Nanobody substitutions against the phage gp6-like head-tail connector protein from Bacillota

Target sequence: MDEKILLDLTKYRLGISTNVRDAYISAIIKATIKELEDEKGLKLESKNDNHVLFIADYCAWRYLSRDKDGAMPRDLQFRMHNLLVHNK

Starting nanobody, numbered sequentially along the chain: QVQLQESGGGLVQSGGSLRLSCAASRNGPFAFIMGWYRQAPGNQRELVASILIVGNAKYVDSVKGRFTISRDIAENTVYLQMNSLNPEDTAVYYCKGISSRFFRQEDYWGKGTQVTVSS

Modelled complex:
Amino acid sequence: MDEKILLDLTKYRLGISTNVRDAYISAIIKATIKELEDEKGLKLESKNDNHVLFIADYCAWRYLSRDKDGAMPRDLQFRMHNLLVHNK
Amino acid sequence: QVQLQESGGGLVQSGGSLRLSCAASRNGPFAFIMGWYRQAPGNQRELVASILIVGNAKYVDSVKGRFTISRDIAENTVYLQMNSLNPEDTAVYYCKGISSRFFRQEDYWGKGTQVTVSS
């Protein structure tokens, strides 16, 4: 999975045009990939557009909720479940 | 409701070129991913090319070097330039858009356009 592409897409989703937050967002991306692969057993495929979009949205949610205790949005939960059922 | 409008299909001789276009409706959301798929009779629909809103393009191996996907984000339009066409490229070509609103993924498809490559 190309982390630079994920960073660019996550920043686009967030409306962020500067590089000030890149290290922080990249850390979220790395943690998200590790969670999905190691804890959830998803085999991430860079050619799978559903994987790419999901990671960007999940990371955007993590960024937006960084200072709050918030439950994962229901639509995001459903998307994670569907990916896991259909991709391993 | 988002609608995709495809154009540029037709009949072409082997070795020829076609340019497909796909425009999303004016009031539709910008798709984070746009792509082209094709389906020949008796086969499953297959990815041909896709492009992220940030510009990264992907291609199936059989079209690399011959096809080029591009998009005009301001016009909410995706293009497929098809060069060096051969009869194996004969199929209905579908445009696909993938967007996300409030973390809900929305996929939408065009109606398809026929591409026929004669020997």

Every structure and every effect on binding described here was a computational prediction, not a measurement.

Trial 1. Binder phenylalanine 103, in CDR3, was changed to tryptophan. Phe103 had packed against target Asp57, Trp61, Pro73 and Leu76, with a backbone hydrogen bond to Arg79. The short version for this substitution: likely no change in predicted binding. Trp103 kept those contacts and also reached target Ala60 and Leu64. The site apparently had room for a larger ring without rewarding it, so Phe103 stayed.

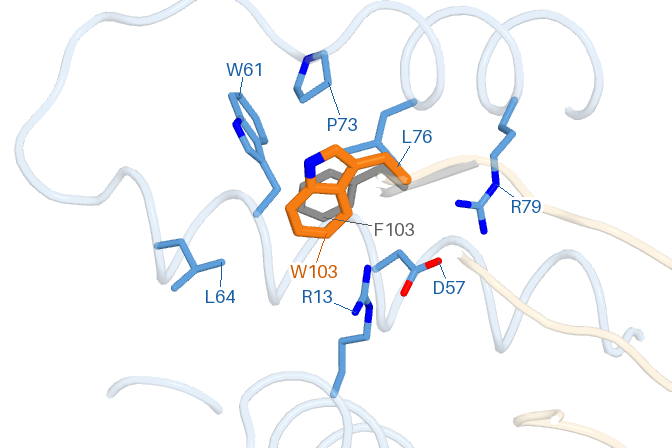
Phenylalanine 103 to tryptophan near target Trp61, Pro73 and Leu76, with the old side chain gray, the new one orange and target residues blue. These views use one predicted model apiece and draw its polar contacts as dashes; only those that persist from model to model count as bonds in the text.

Trial 2. Binder leucine 52 was changed to tyrosine and serine 100 to threonine. Leu52, in CDR2, had rested on target Val52, and Ser100, in CDR3, had hydrogen-bonded to target Asp57. It seemed that the pair left predicted affinity far lower, and it was dropped. No reliable complex emerged. Either larger side chain could have crowded its site, but their effects were not separated.

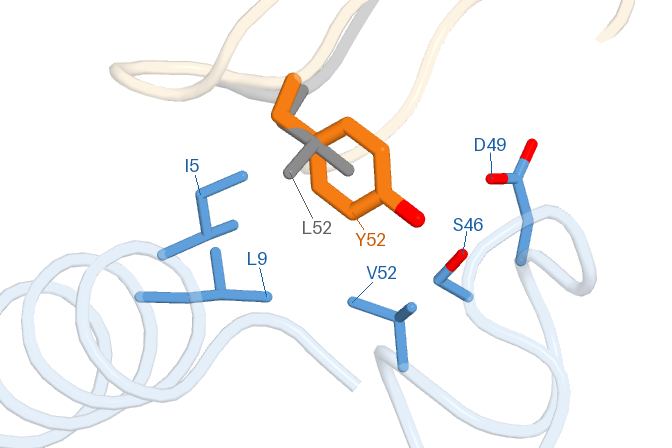
Leucine 52 to tyrosine, overlaid on the parent pose near target Leu9, Asp49 and Val52.

Trial 3. Binder serine 50, which had hydrogen-bonded to target Asp49 from CDR2, was changed to isoleucine. For the binder carrying Ile50, modelled association was strongly disfavored relative to the parent sequence. The variant could not be placed with confidence and was discarded. Replacing a small hydroxyl-bearing side chain with a bulky hydrocarbon probably left the carboxylate crowded and short of a partner.

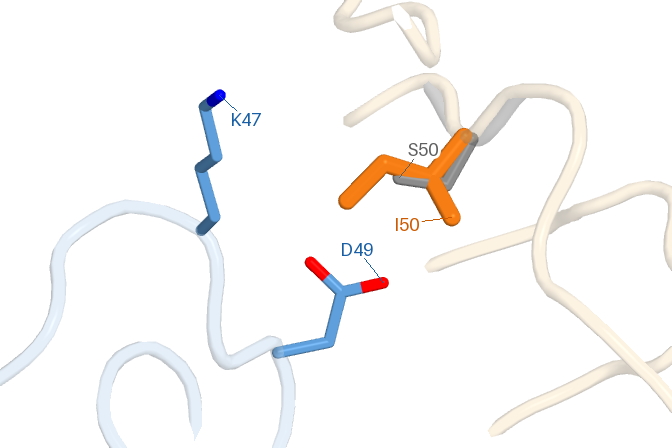
Serine 50 to isoleucine, overlaid on the parent pose beside target Lys47 and Asp49.

Trial 4. Binder phenylalanine 103 was changed to tyrosine and glutamine 105 to leucine. Phe103 had occupied the target patch around Trp61, while Gln105 had hydrogen-bonded to target Asn50 and packed on Leu53 and Arg79. In short, the pair was predicted to bind much worse, and neither substitution was kept. The binding mode became uncertain. Leucine could not supply the amide's hydrogen bond, and the tyrosine hydroxyl may have been awkward to bury.

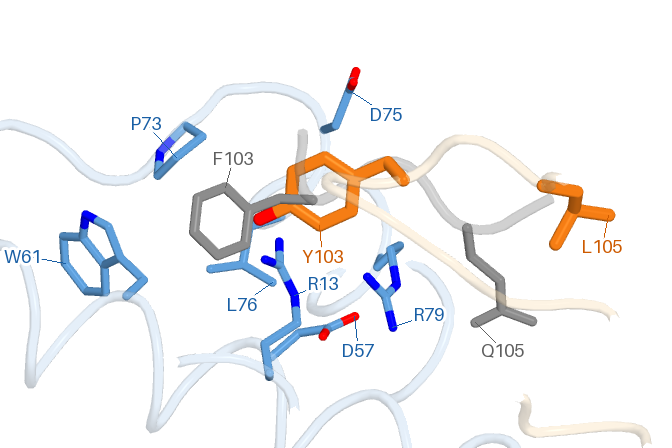
Phenylalanine 103 to tyrosine and glutamine 105 to leucine, with target Asp57, Trp61, Leu76 and Arg79.

Trial 5. Binder glutamine 105, which had touched target Asn50, Leu53 and Arg79, was changed to arginine. This appeared to leave computed affinity lower, so Gln105 remained. No dependable pose was found. Arginine can donate hydrogen bonds, but its extra length and a positive charge near target Arg79 may have suited the site less than a neutral amide.

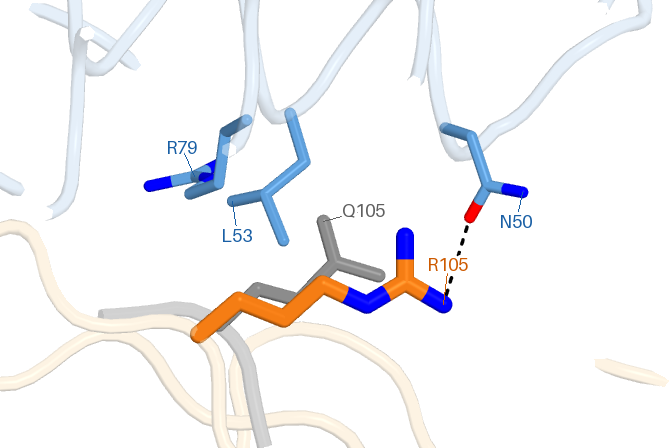
Glutamine 105 to arginine beside target Asn50, Leu53 and Arg79.

Trial 6. Binder alanine 31, a CDR1 residue with no persistent target contact, was changed to phenylalanine. With Phe31, predicted association was heavily disfavored against the parent sequence, which was retained. The variant had no well-defined placement. Contacts did not explain this, although a large ring might have reshaped the loop.

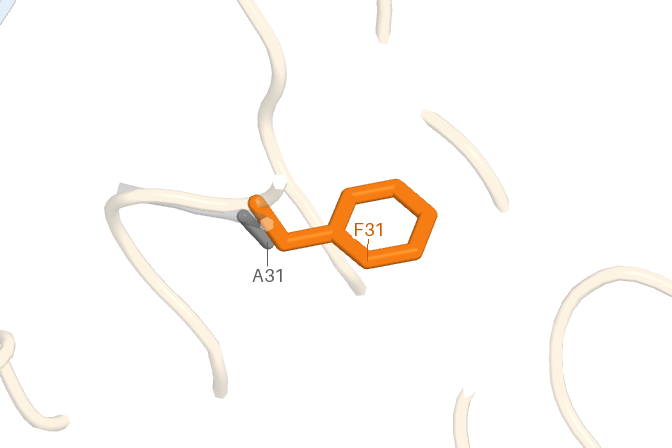
Alanine 31 to phenylalanine, overlaid on the parent pose, with no target residue near enough to draw.

Trial 7. Binder isoleucine 53, which had packed on target Tyr12 from CDR2, was changed to leucine. The short version: likely much worse binding in the model, so Ile53 stayed. The complex was no longer predicted with confidence. Because the two residues are similarly sized hydrocarbons, shape was the probable cause. Isoleucine branches closer to the backbone, which may have mattered for the loop or its fit against the ring.

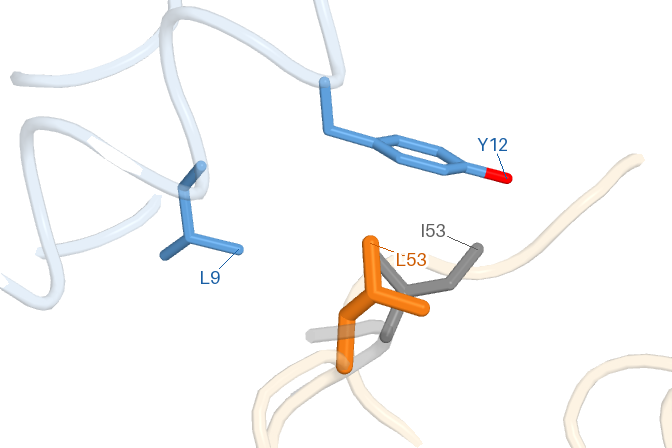
Isoleucine 53 to leucine near target Leu9 and Tyr12.

Trial 8. Binder serine 50 was changed to lysine and glutamine 105 to phenylalanine. Their hydrogen-bond partners on the target had been Asp49 and Asn50, respectively. The pair seemed to leave predicted affinity far lower and was rejected. No trustworthy pose remained. Lysine might have been too long for the serine's space despite complementing Asp49 in charge, and phenylalanine lacked a polar group. Either could have been responsible.

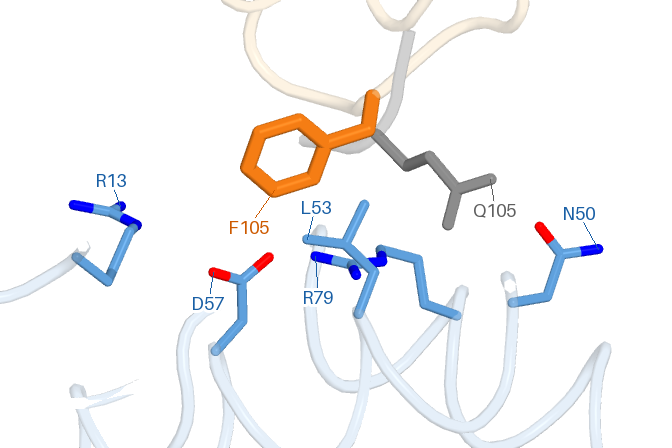
Glutamine 105 to phenylalanine, overlaid on the parent pose near target Asn50, Leu53 and Arg79.

Trial 9. Binder phenylalanine 32 was changed to asparagine and valine 54 to threonine. Phe32, in CDR1, had packed on target Tyr12, Arg13 and Leu53, and Val54, in CDR2, on target Asp8, Leu9 and Tyr12. For this binder, modelled association was favored over the parent sequence, and both substitutions were carried forward. Asn32 touched only Leu53, Thr54 kept Leu9 and Tyr12, and binder Tyr59 gained a backbone hydrogen bond to target Lys47. Shedding the ring may have let the binder settle differently, or threonine may have suited a partly polar surface while preserving valine's shape.

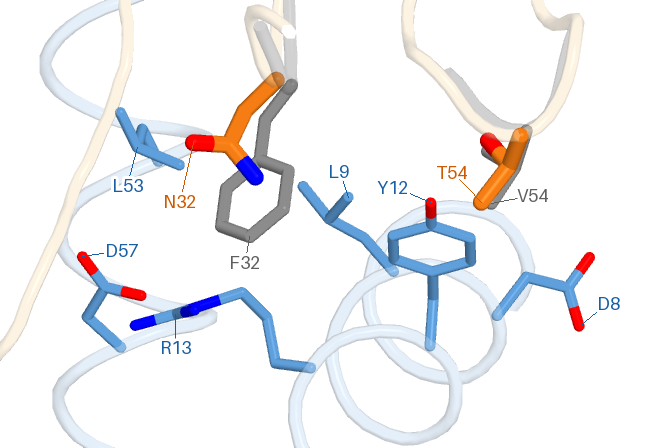
Valine 54 to threonine and phenylalanine 32 to asparagine, with target Asp8, Leu9, Tyr12, Arg13 and Leu53.

Trial 10. Binder lysine 58 was changed to isoleucine and isoleucine 98 to leucine. On the target, Lys58 of CDR2 had hydrogen-bonded to the Ser46 backbone, packed on Lys47 and formed a salt bridge with Asp49. Ile98 of CDR3 had only grazed target Asp49, Asn50 and Leu53. In brief, better binding was predicted, and the variant became the parent sequence. Ile58 packed on target Ile5 and Lys47, and Leu98 on target Asp49 and Leu53. Binder Tyr37 gained a hydrogen bond to Asp49, and binder Ile33 reached target Val52. Binder Leu52 moved from Val52 to target Leu9, while Gln105 lost target Leu53. Together, the new packing and hydrogen bond apparently outweighed the lost salt bridge.

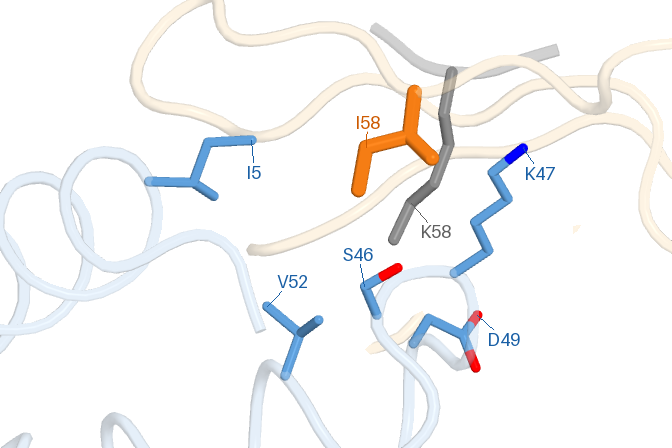
Lysine 58 to isoleucine among target Ile5, Ser46, Lys47 and Asp49.

Trial 11. Binder asparagine 56, which had rested on target Ile5 from CDR2, was changed to aspartate. This seemed to leave predicted affinity about where it was, and Asn56 was retained. Asp56 still packed on Ile5 but put a negative charge near target Asp8. The similar shape probably preserved the fit, with little apparent cost from repulsion.

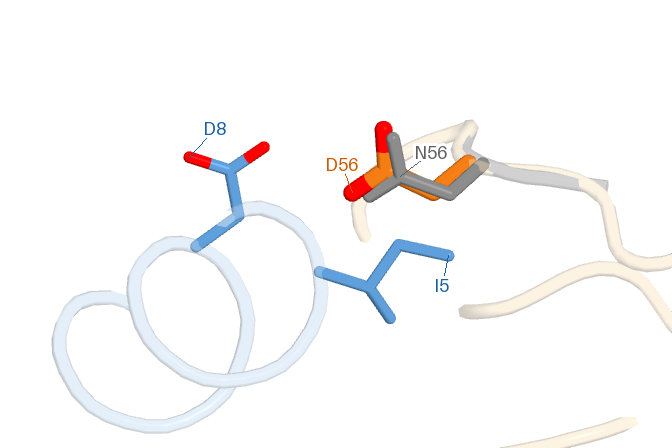
Asparagine 56 to aspartate beside target Ile5 and Asp8.

Trial 12. Binder leucine 52 was changed to methionine and isoleucine 58 to serine. Leu52 had packed on target Leu9, and Ile58 on target Ile5 and Lys47. With both substitutions, computed association was strongly disfavored relative to the parent sequence, so both were dropped. The binder's position could not be established. Serine presumably gave up nonpolar packing, and flexible methionine may have fitted less well than leucine.

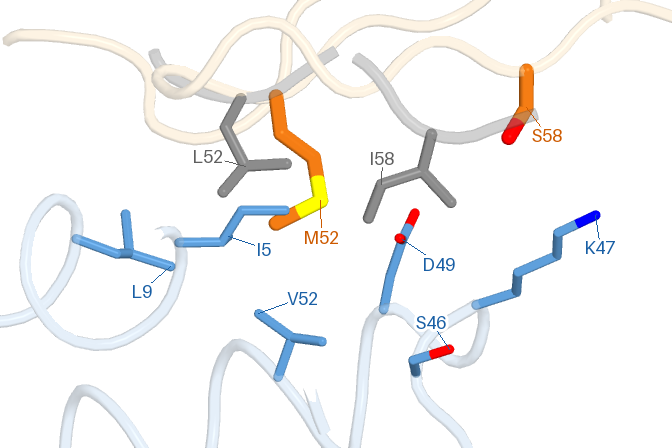
Leucine 52 to methionine and isoleucine 58 to serine, with target Ile5, Leu9, Lys47 and Val52.

Trial 13. Binder phenylalanine 30, in CDR1 and without a stable target contact, was changed to arginine. The short version: likely better binding, as modelled, and Arg30 joined the parent sequence. It made no lasting contact either, so the interface offered no direct explanation. A charged side chain may simply have suited this loop position better than a hydrophobic ring.

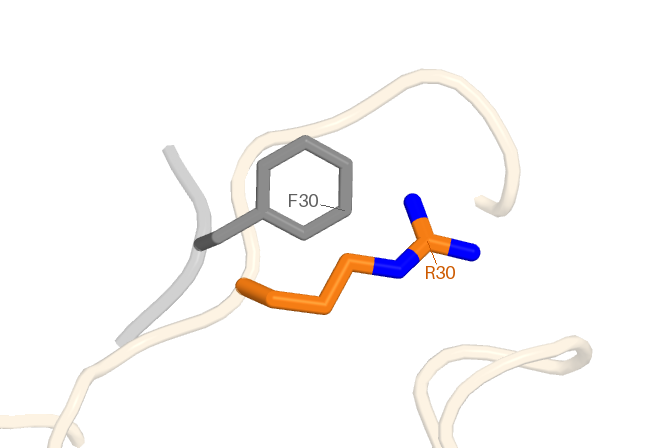
Phenylalanine 30 to arginine, with no target residue within drawing range.

Trial 14. Binder aspartate 107, a CDR3 residue that had not consistently touched the target, was changed to threonine. This appeared to leave predicted affinity higher, and it was kept. Thr107 also stayed off the target, but binder Leu98 gained packing on target Asn50. The benefit was probably indirect, through loop shape or removal of a negative charge.

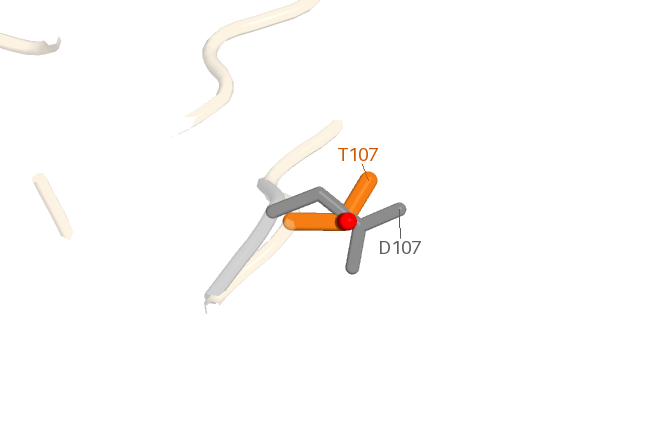
Aspartate 107 to threonine, with no target residue close enough to show.

Trial 15. Binder asparagine 56 was changed to tyrosine and leucine 98 to alanine. Asn56 had touched target Ile5, and Leu98 had packed on target Asp49, Asn50 and Leu53. For this variant, predicted association was far less favorable than for the parent sequence, and it was set aside. Tyr56 kept Ile5, but Ala98 reached only Asp49. Binder Ile33 and Gln105 picked up target Leu53, while binder Leu52, Thr54 and Ile58 lost target Leu9, Tyr12 and Ile5, respectively. A gap at position 98, added bulk at 56, or both may have loosened CDR2.

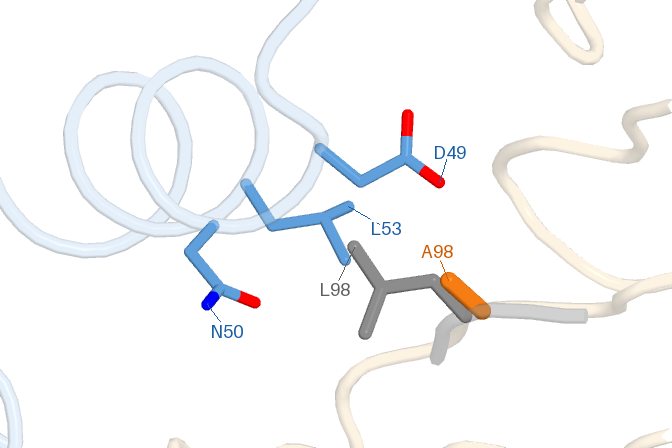
Leucine 98 to alanine beside target Asp49, Asn50 and Leu53.

Trial 16. Binder asparagine 32 was changed to serine and asparagine 56 to aspartate. They had packed on target Leu53 and Ile5, respectively. In short, predicted binding was about the same, and the parent sequence stood. Ser32 only brushed Leu53, Asp56 again lay on Ile5 near target Asp8, and binder Leu52 gained contact with Ile5. Since Asp56 alone had also made little difference, close packing at position 32 seemed dispensable.

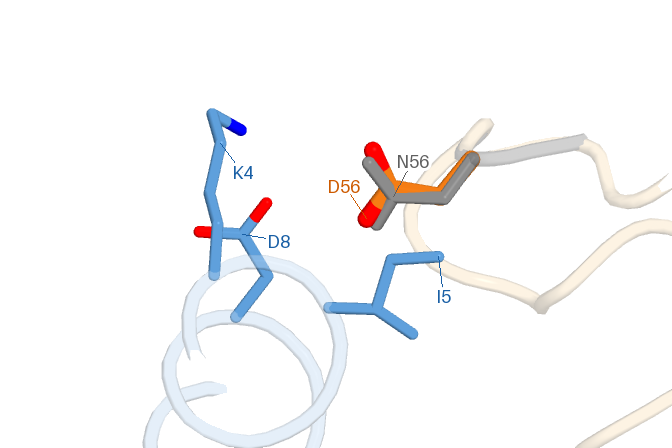
Asparagine 56 to aspartate near target Lys4, Ile5 and Asp8.

Trial 17. Binder isoleucine 33, which had packed on target Asp49 and Val52 from CDR1, was changed to valine. It seemed that this left modelled affinity lower, so Ile33 stayed. Val33 kept Asp49 but lost Val52. Isoleucine's extra carbon was probably needed to reach that hydrophobic neighbor.

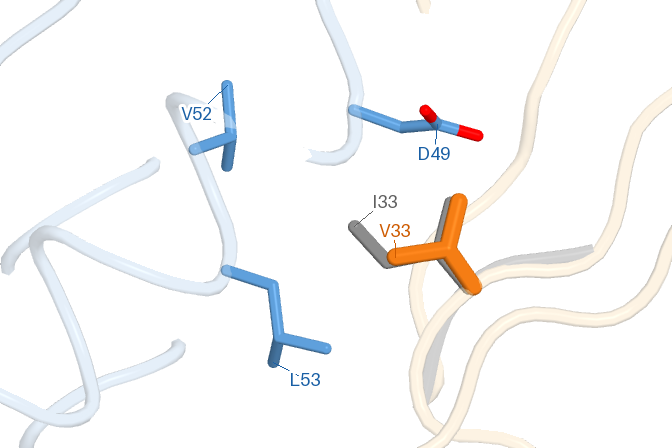
Isoleucine 33 to valine near target Asp49, Val52 and Leu53.

Trial 18. Binder alanine 57 was changed to isoleucine and phenylalanine 102 to aspartate. Ala57, in CDR2, had made no regular target contact, and Phe102, in CDR3, had only skimmed target Asp75. For the binder carrying both, computed association was favored over the parent sequence, and both were adopted. Neither new side chain engaged the target more closely. However, binder Arg104 gained a salt bridge with Asp75, and binder Lys64 no longer sat near the like charge of target Lys47. Small loop shifts may have improved the charge pairing, though neither substitution could be credited alone.

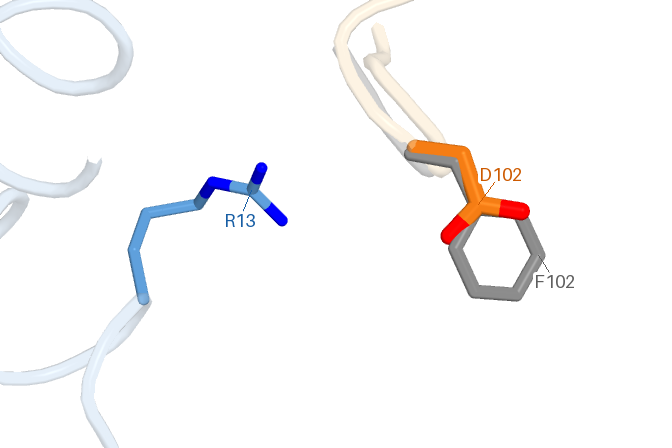
Phenylalanine 102 to aspartate near target Arg13.

The trial 18 variant was the best overall, with a confidently modelled interface and far better predicted binding than the start. It carried Arg30, Asn32, Thr54, Ile57, Ile58, Leu98, Asp102 and Thr107.

Final sequence: QVQLQESGGGLVQSGGSLRLSCAASRNGPRANIMGWYRQAPGNQRELVASILITGNIIYVDSVKGRFTISRDIAENTVYLQMNSLNPEDTAVYYCKGLSSRDFRQETYWGKGTQVTVSS

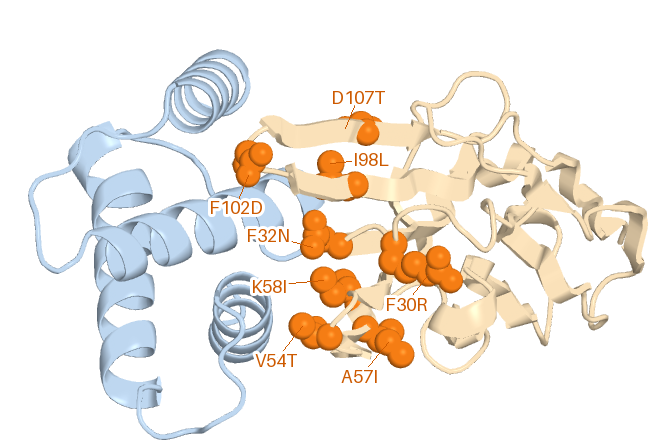
The whole final complex, with the target pale blue, the binder pale orange and side chains that differ from the start as orange spheres.

Overall, the predictions favored closely fitted aliphatic side chains on the target's helical surfaces. Binder Leu52, Ile53, Thr54 and Ile58 covered the patch formed by target Ile5, Leu9 and Tyr12. Binder Ile33 reached target Val52, and Leu98 lay on target Leu53. The patch around target Trp61, Pro73 and Leu76 accepted phenylalanine or tryptophan at binder position 103.

The target's polar groups were best served by matching partners. Target Asp49 paired with binder Tyr37 and Lys96, target Asp57 with Ser100, and target Asn50 with the neutral amide of Gln105. Target Lys47 met binder Asp61 and the Tyr59 backbone, and target Asp75 met binder Arg104. Small polar residues sufficed at binder positions 32 and 56, while Arg30 and Thr107 were favored without steady contact.

The predictions argued against bulk at binder positions 31 and 50, leucine at 53, a shorter side chain at 33, and replacing Gln105. Shrinking binder residue 58 or 98, or replacing Leu52, also looked unfavorable, although each was tested only alongside another substitution.